The binder covers a patch of an actinomycete NUDIX hydrolase formed by a loop near the N terminus, the strands beside it, a helix with acidic side chains, and the end of a later helix with the loop that follows. The binder is a nanobody, numbered sequentially along its chain. All structures and binding effects here are computed and would need experimental confirmation.

Target: MKTCDNTSVGIVITDHQGRYLMFDRATFPPGTAPAAGHIDDHGTAEDAGRAEVEEELGLTVTGLTHVTGGWRDNPCRRLPGARSTGHCHEWTVYRAIVTGDLTPSAHETKNVRWITPDALQELADRTVAYAQGRIADAEFEAAPGIERVWMQWLANIAAFNTSPDDLRRVDQLTR

Starting nanobody: QVQLVESGGGLVQPGRSLRLSCAASGYTRIIQNMAWYRQAPGKQRELVASITLFGETYYADSVKGRFTISRDNGKNTVYLQMNSLKPEDTAVYYCNVNSSDYWGQGTQVTVSS

Folding the sequences together gives this model.
Amino acid sequence: MKTCDNTSVGIVITDHQGRYLMFDRATFPPGTAPAAGHIDDHGTAEDAGRAEVEEELGLTVTGLTHVTGGWRDNPCRRLPGARSTGHCHEWTVYRAIVTGDLTPSAHETKNVRWITPDALQELADRTVAYAQGRIADAEFEAAPGIERVWMQWLANIAAFNTSPDDLRRVDQLTR
Amino acid sequence: QVQLVESGGGLVQPGRSLRLSCAASGYTRIIQNMAWYRQAPGKQRELVASITLFGETYYADSVKGRFTISRDNGKNTVYLQMNSLKPEDTAVYYCNVNSSDYWGQGTQVTVSS
Repeated sequence: MKTCDNTSVGIVITDHQGRYLMFDRATFPPGTAPAAGHIDDHGTAEDAGRAEVEEELGLTVTGLTHVTGGWRDNPCRRLPGARSTGHCHEWTVYRAIVTGDLTPSAHETKNVRWITPDALQELADRTVAYAQGRIADAEFEAAPGIERVWMQWLANIAAFNTSPDDLRRVDQLTR
Repeated sequence: QVQLVESGGGLVQPGRSLRLSCAASGYTRIIQNMAWYRQAPGKQRELVASITLFGETYYADSVKGRFTISRDNGKNTVYLQMNSLKPEDTAVYYCNVNSSDYWGQGTQVTVSS
């Protein structure tokens, strides 16, 4: 089992029609999310991002732009690293344009799909509704919205619209 | 109700220019992406150009260097400047927002001598 390096690279893949490539996470925490991974020994965050897209989705990055990032507390299944927490990561989030045929790796992804901006808004609204207490835990686990950490990154790039108060409620979720 | 209204088409000689516009109304969500598609008789509708909210553009290879997409976010309007028109550009041109299912009637562009 690898040691956590307290990093995360996130890759928001868009196509030329403005759709987002996302998938349902097969592991905890549940929810719809873009590709992500640790930097490990890939070199730069950009190198890691390109590698994650190829490894998880079988796609080749043709454009890559750093769009957001920062420290977040989020679950990690690796051993604690040199930073003793193992539960926090410095995120570097890119927007990517890709080419090639989608060939997803099954062990971390389910239901990989291109999501329109309007459909992404609906998923965001579902996570907000859960944070507001309008959806019960069991109901949300059966059909989650956007995974919690990604609500912050996608909001930062205006991928959907929500109020600052609701975004703070989502940030306070423990699941 | 959502409406997309394309305008600016016409009949022009090869080598000439046209400027298309499309206004989106009744759309209450953030318009992340605006795009132009075209459809020639007997062919499938194809993406010509797109532009994001932040100004990032895409062009099909067949129009690259000749067409320029732009948008006015205050008016929810997208434009297509079409220079050096060729007979192969003859089609009905449609705009689209957010890869939605909403379509207007389009505007005919005919390039013929």

Initially, the nanobody's CDR1 reaches from target D118 and E122 across A158 and N161 to the H16–G18 loop. CDR2 meets target H16 and R95, while CDR3 lies against Q17, R19, P117 and D118. Each variant is built on and compared with the incumbent, the best design so far, and every change is to the binder.

Y27->N + S99->A is evaluated for its effect on binding, and the prediction is unfavorable. In the incumbent, Y27 in CDR1 hydrogen-bonds to target D118, and S99 in CDR3 hydrogen-bonds to the target's Q17 backbone and rests against R19. Asparagine has less reach than tyrosine, and alanine lacks a hydroxyl. The variant has no reliable pose, and either change could be responsible.

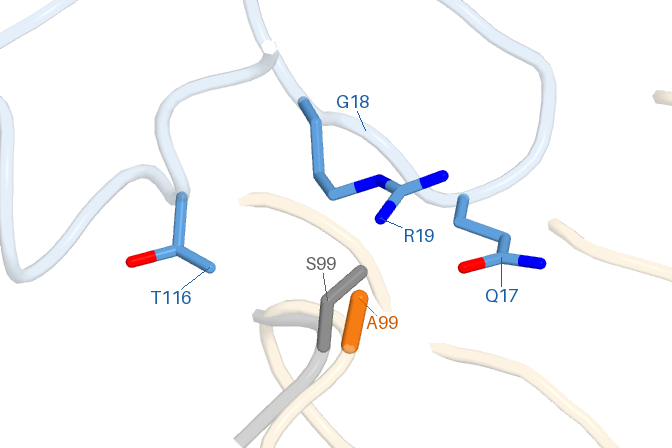
S99->A near target Q17, G18 and R19, with the variant laid onto the earlier pose; the old side chain is gray, the new one orange and the target blue. These views use one predicted model apiece and draw its polar contacts as dashes; a bond that most other predictions lack is treated as absent in the text.

The modeled complex suggests that N33->Y tightens binding. This CDR1 asparagine hydrogen-bonds to the target's Q17 backbone and touches Q17 and G18. Tyrosine bonds to the H16 backbone instead and lies across all three loop residues. The ring probably helps by covering more surface while still offering a polar group. This variant becomes the incumbent.

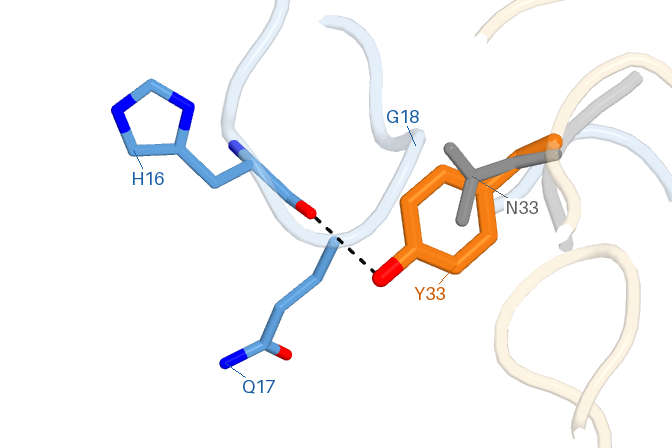
N33->Y with target H16, Q17 and G18.

With I30->L + Y58->G, the binder is predicted to bind far more weakly. I30 in CDR1 sits against target A158 and N161, and Y58 in CDR2 against H16. No dependable pose emerges. Glycine removes the whole ring, a plausible cost, though the altered branching of leucine may also matter.

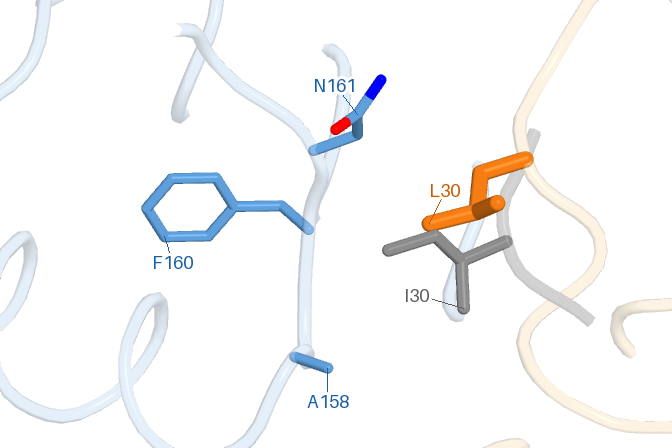
I30->L with target A158, F160 and N161.

The L53->A + F54->L + N98->S variant is expected to bind less tightly. In CDR2, position 53 loses its faint contact with target A158, while L54 keeps phenylalanine's contact with I157 and adds A158. In CDR3, position 98 trades packing against target P117 for a hydrogen bond to D118. The pose shifts: binder R29 gains contact with target N161, but Y27 and R29 lose their hydrogen bonds to D118. Those losses may outweigh the gains.

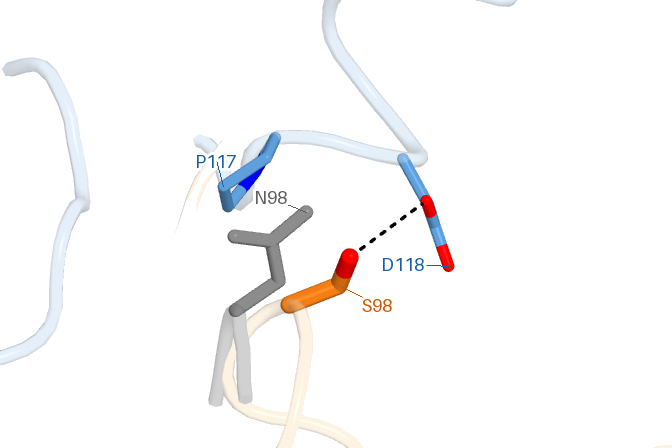
N98->S with target P117 and D118.

For L53->N + N98->P + S99->Y, the computed call is strongly unfavorable. The incumbent's L53 only grazes target A158, but N98 rests on P117 and S99 bonds to the Q17 backbone. Proline restricts the CDR3 backbone and tyrosine adds bulk next door. Either could explain why the variant cannot be placed with confidence.

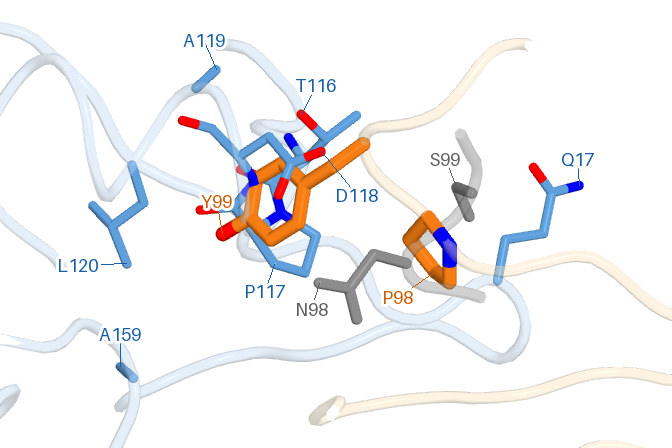
S99->Y and N98->P near target Q17, P117 and D118, with the variant laid onto the earlier pose.

Modeling suggests that S50->A + F54->D + N98->Y greatly loosens binding, leaving the pose uncertain. Alanine cannot supply a side-chain hydrogen bond to the target's H16 backbone, where S50 of CDR2 binds. Aspartate puts a charge where F54 meets hydrophobic target I157, and tyrosine may crowd P117. The three effects cannot be separated.

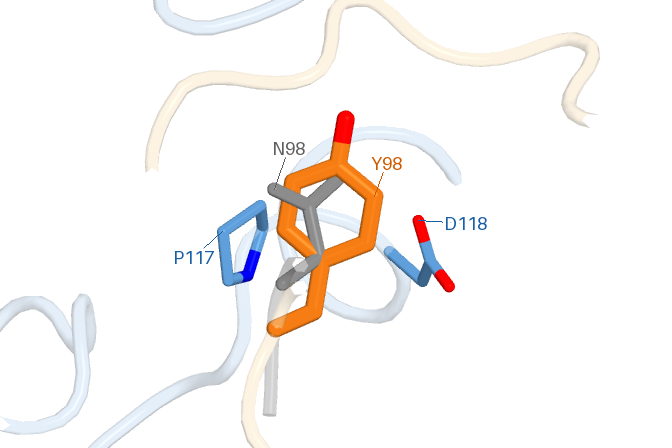
N98->Y near target P117 and D118, with the variant laid onto the earlier pose.

With Q32->K, predicted binding is stronger. Like glutamine, lysine at this CDR1 position lies against target P117 and hydrogen-bonds to the A158 backbone. It gives up contact with A159 and adds a hydrogen bond to N161. Its long, flexible chain seems to let the amino group reach both partners. K32 is carried forward.

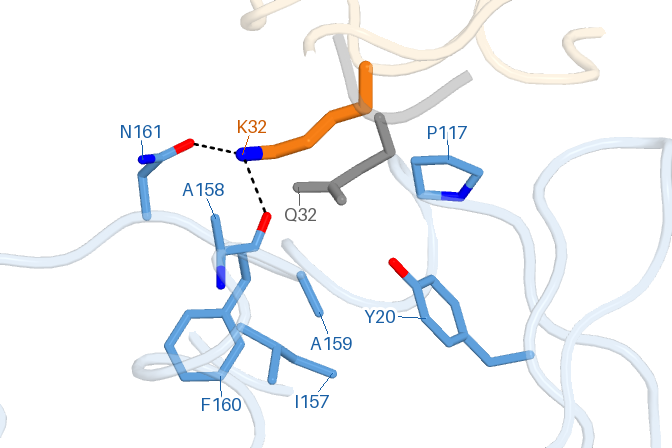
Q32->K with target P117, A158, A159 and N161.

The S99->Q variant is computed to bind far less tightly and has no trustworthy pose. Glutamine can still form hydrogen bonds, so polarity alone appears insufficient. The space beside target Q17 and R19 probably suits serine's short reach.

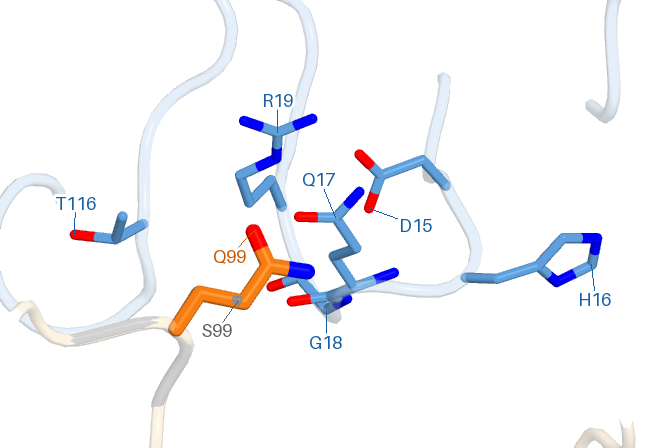
S99->Q near target Q17, G18 and R19, with the variant laid onto the earlier pose.

K32->H draws a strongly unfavorable prediction, and the binder no longer settles into a clear pose. Histidine is shorter, stiffer and mostly neutral. It probably cannot run along target P117 to the A158 backbone as glutamine and lysine do, or reach N161 as lysine does.

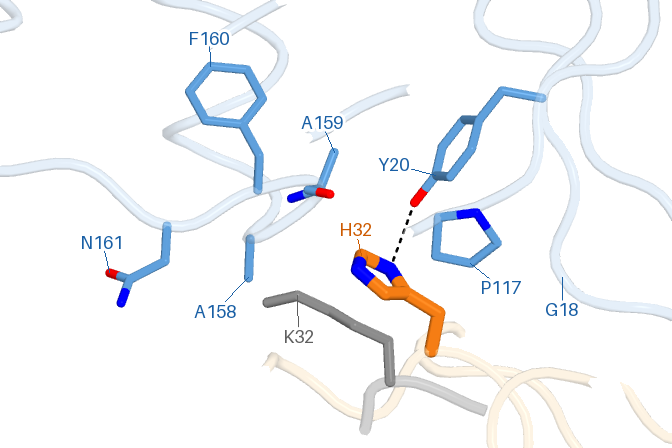
K32->H with target P117, A158 and N161.

The model indicates that I30->P + E56->D tightens binding. P30 keeps isoleucine's contact with target N161 and adds Q121, while D56 in CDR2 preserves the salt bridge to target R95. Elsewhere, binder K32 gains packing against target F160, and F54 against R95 and I157. Proline may steady CDR1, but neither change is tested alone. Both enter the incumbent.

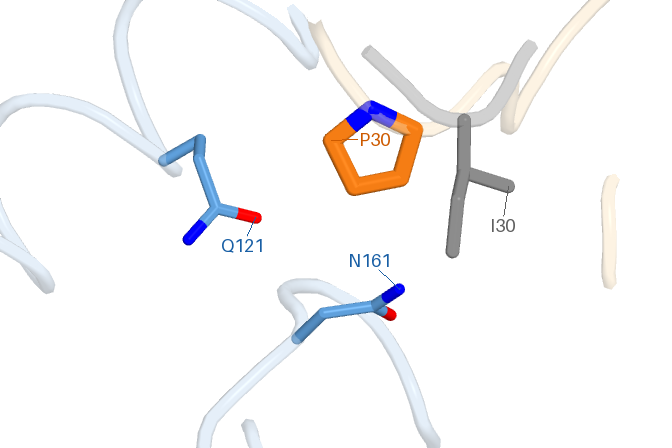
I30->P with target Q121 and N161.

With S50->T + Y58->W, the binder is expected to bind much more weakly. T50 retains the hydrogen bond to the target's H16 backbone and now presses against that residue, and W58 contacts it as tyrosine does. Binder framework residue L47, however, loses its contact with H16. Crowding is possible, but the contacts do not explain so large a drop.

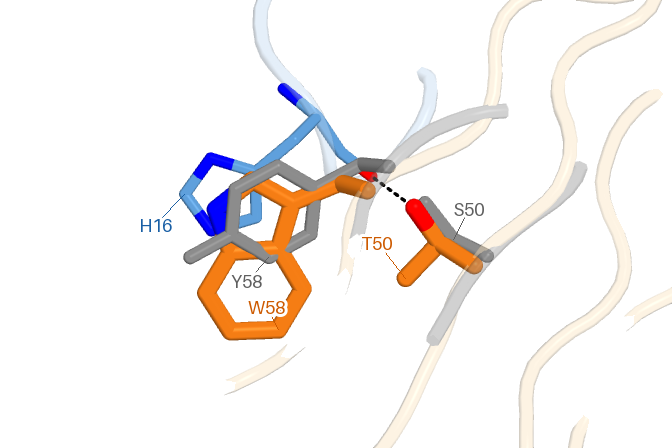
S50->T and Y58->W with target H16.

The Y27->W + L53->K + F54->L variant has far weaker predicted binding. W27 loses tyrosine's hydrogen bond to target D118 and only brushes it. K53 finds no stable partner where leucine rests on target A158, and L54 leaves R95 and I157 for a marginal contact with A158. Binder R29 picks up target Q121, apparently too little to offset losses on both sides of the interface.

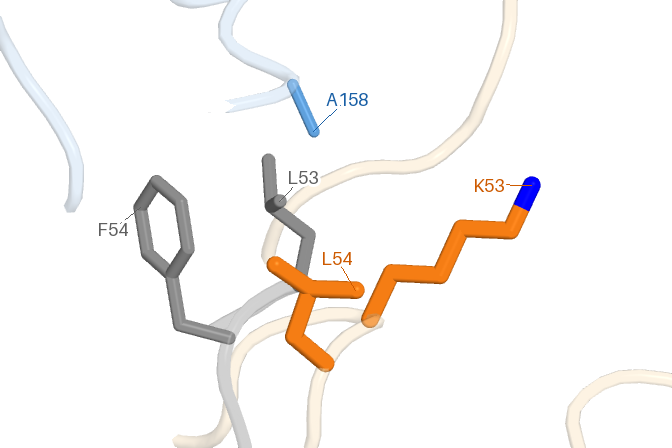
F54->L and L53->K near target A158, with the old binder laid onto the new pose.

For Y27->M + S50->R + Y58->F, the prediction is strongly unfavorable, with no credible pose. Methionine cannot replace tyrosine's hydrogen bond to target D118. Arginine is much larger than the serine beside target H16, and phenylalanine keeps the ring there but drops its hydroxyl. Any of these could contribute.

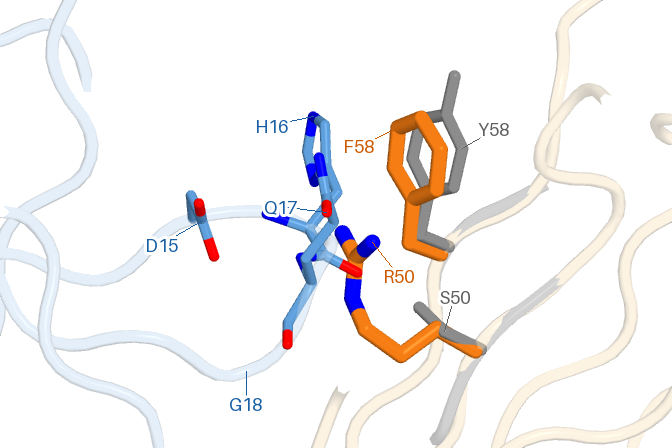
S50->R and Y58->F near target H16, Q17 and G18, with the variant laid onto the earlier pose.

The modeling suggests that F54->E + S99->N loosens binding sharply, and the pose is unresolved. Glutamate might pair with target R95, but it sacrifices the ring that covers R95 and I157. Asparagine again enlarges the side chain beside the target's Q17 backbone.

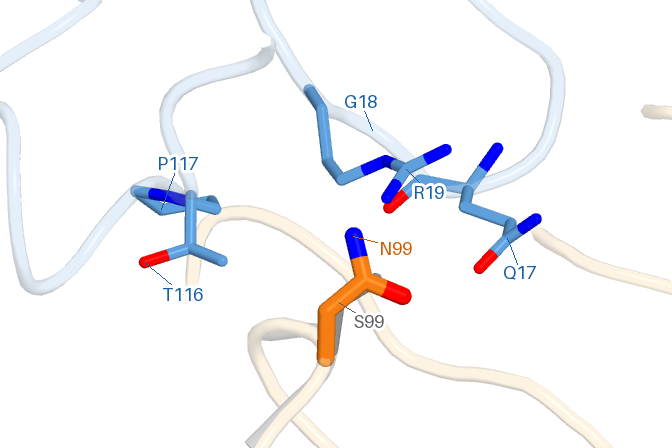
S99->N near target Q17, G18 and R19, with the variant laid onto the earlier pose.

With L53->V + F54->W + D56->E, computed binding is stronger. W54 spreads over target T14, Y20 and R95, and replaces phenylalanine's packing against I157 with a hydrogen bond to its backbone. V53 only skims target A158, and the restored E56 keeps the R95 salt bridge. The indole's broad face and NH donor offer a plausible explanation, although the changes are not separated. All three are kept.

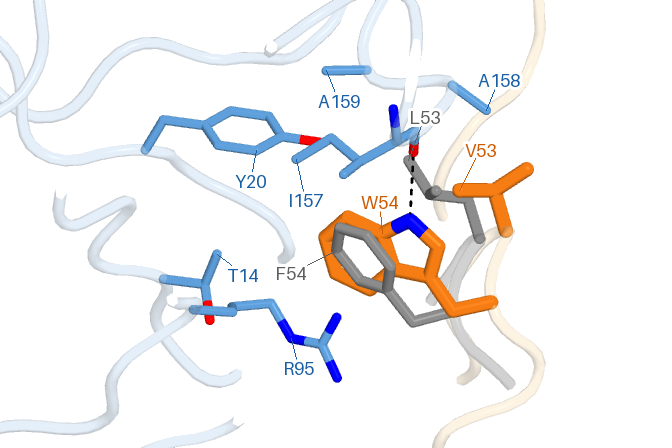
F54->W and L53->V with target T14, Y20, R95, I157 and A158.

The S99->Y variant is predicted to bind far less tightly and yields no convincing pose. Tyrosine keeps a hydroxyl but holds it at the end of a large ring, probably too far out to reproduce serine's bond to the target's Q17 backbone. The incumbent stands.

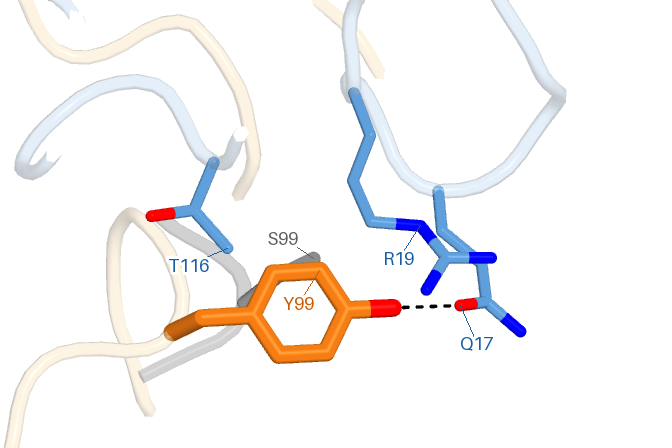
S99->Y with target Q17, R19 and T116.

The best design carries I30->P + Q32->K + N33->Y + L53->V + F54->W. Its interface is modeled with confidence, and its predicted binding is far better than that of the starting nanobody.

Final nanobody: QVQLVESGGGLVQPGRSLRLSCAASGYTRPIKYMAWYRQAPGKQRELVASITVWGETYYADSVKGRFTISRDNGKNTVYLQMNSLKPEDTAVYYCNVNSSDYWGQGTQVTVSS

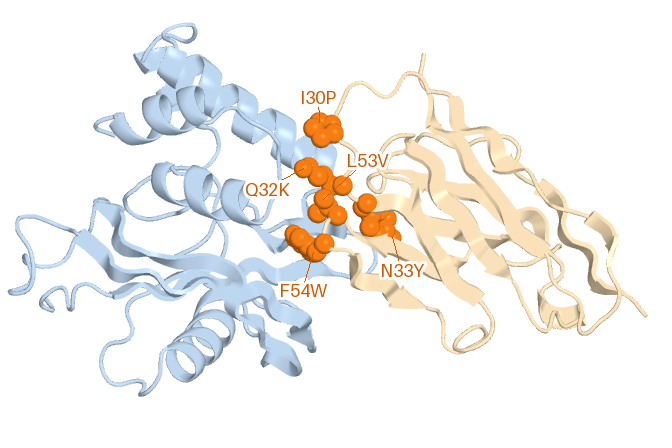
The whole final complex, with the target pale blue, the binder pale orange and side chains that differ from the start as orange spheres.

The predictions favor a binder that combines aromatic coverage with hydrogen bonds to the target's exposed backbone. At the H16–R19 loop, they favor binder Y33 and small serines at 50 and 99, with L47 and Y58 flanking target H16. Toward target P117, D118 and E122, they favor retaining the polar groups of binder Y27 and N98 and the positive charge of R29. Position 32 suits a long, flexible donor, with lysine linking target A158 and N161, and proline fits at 30. Beside target T14, Y20, R95 and I157, the preference is for a large aromatic at binder 54 and either acid at 56 to pair with R95.

The clearest things to avoid are histidine at 32 and larger side chains at 99, both predicted to be costly as single changes. The predictions also disfavor extra bulk around target H16 at binder 50 and 58, replacing Y27, and losing the ring at 54, though that evidence comes only from combined changes.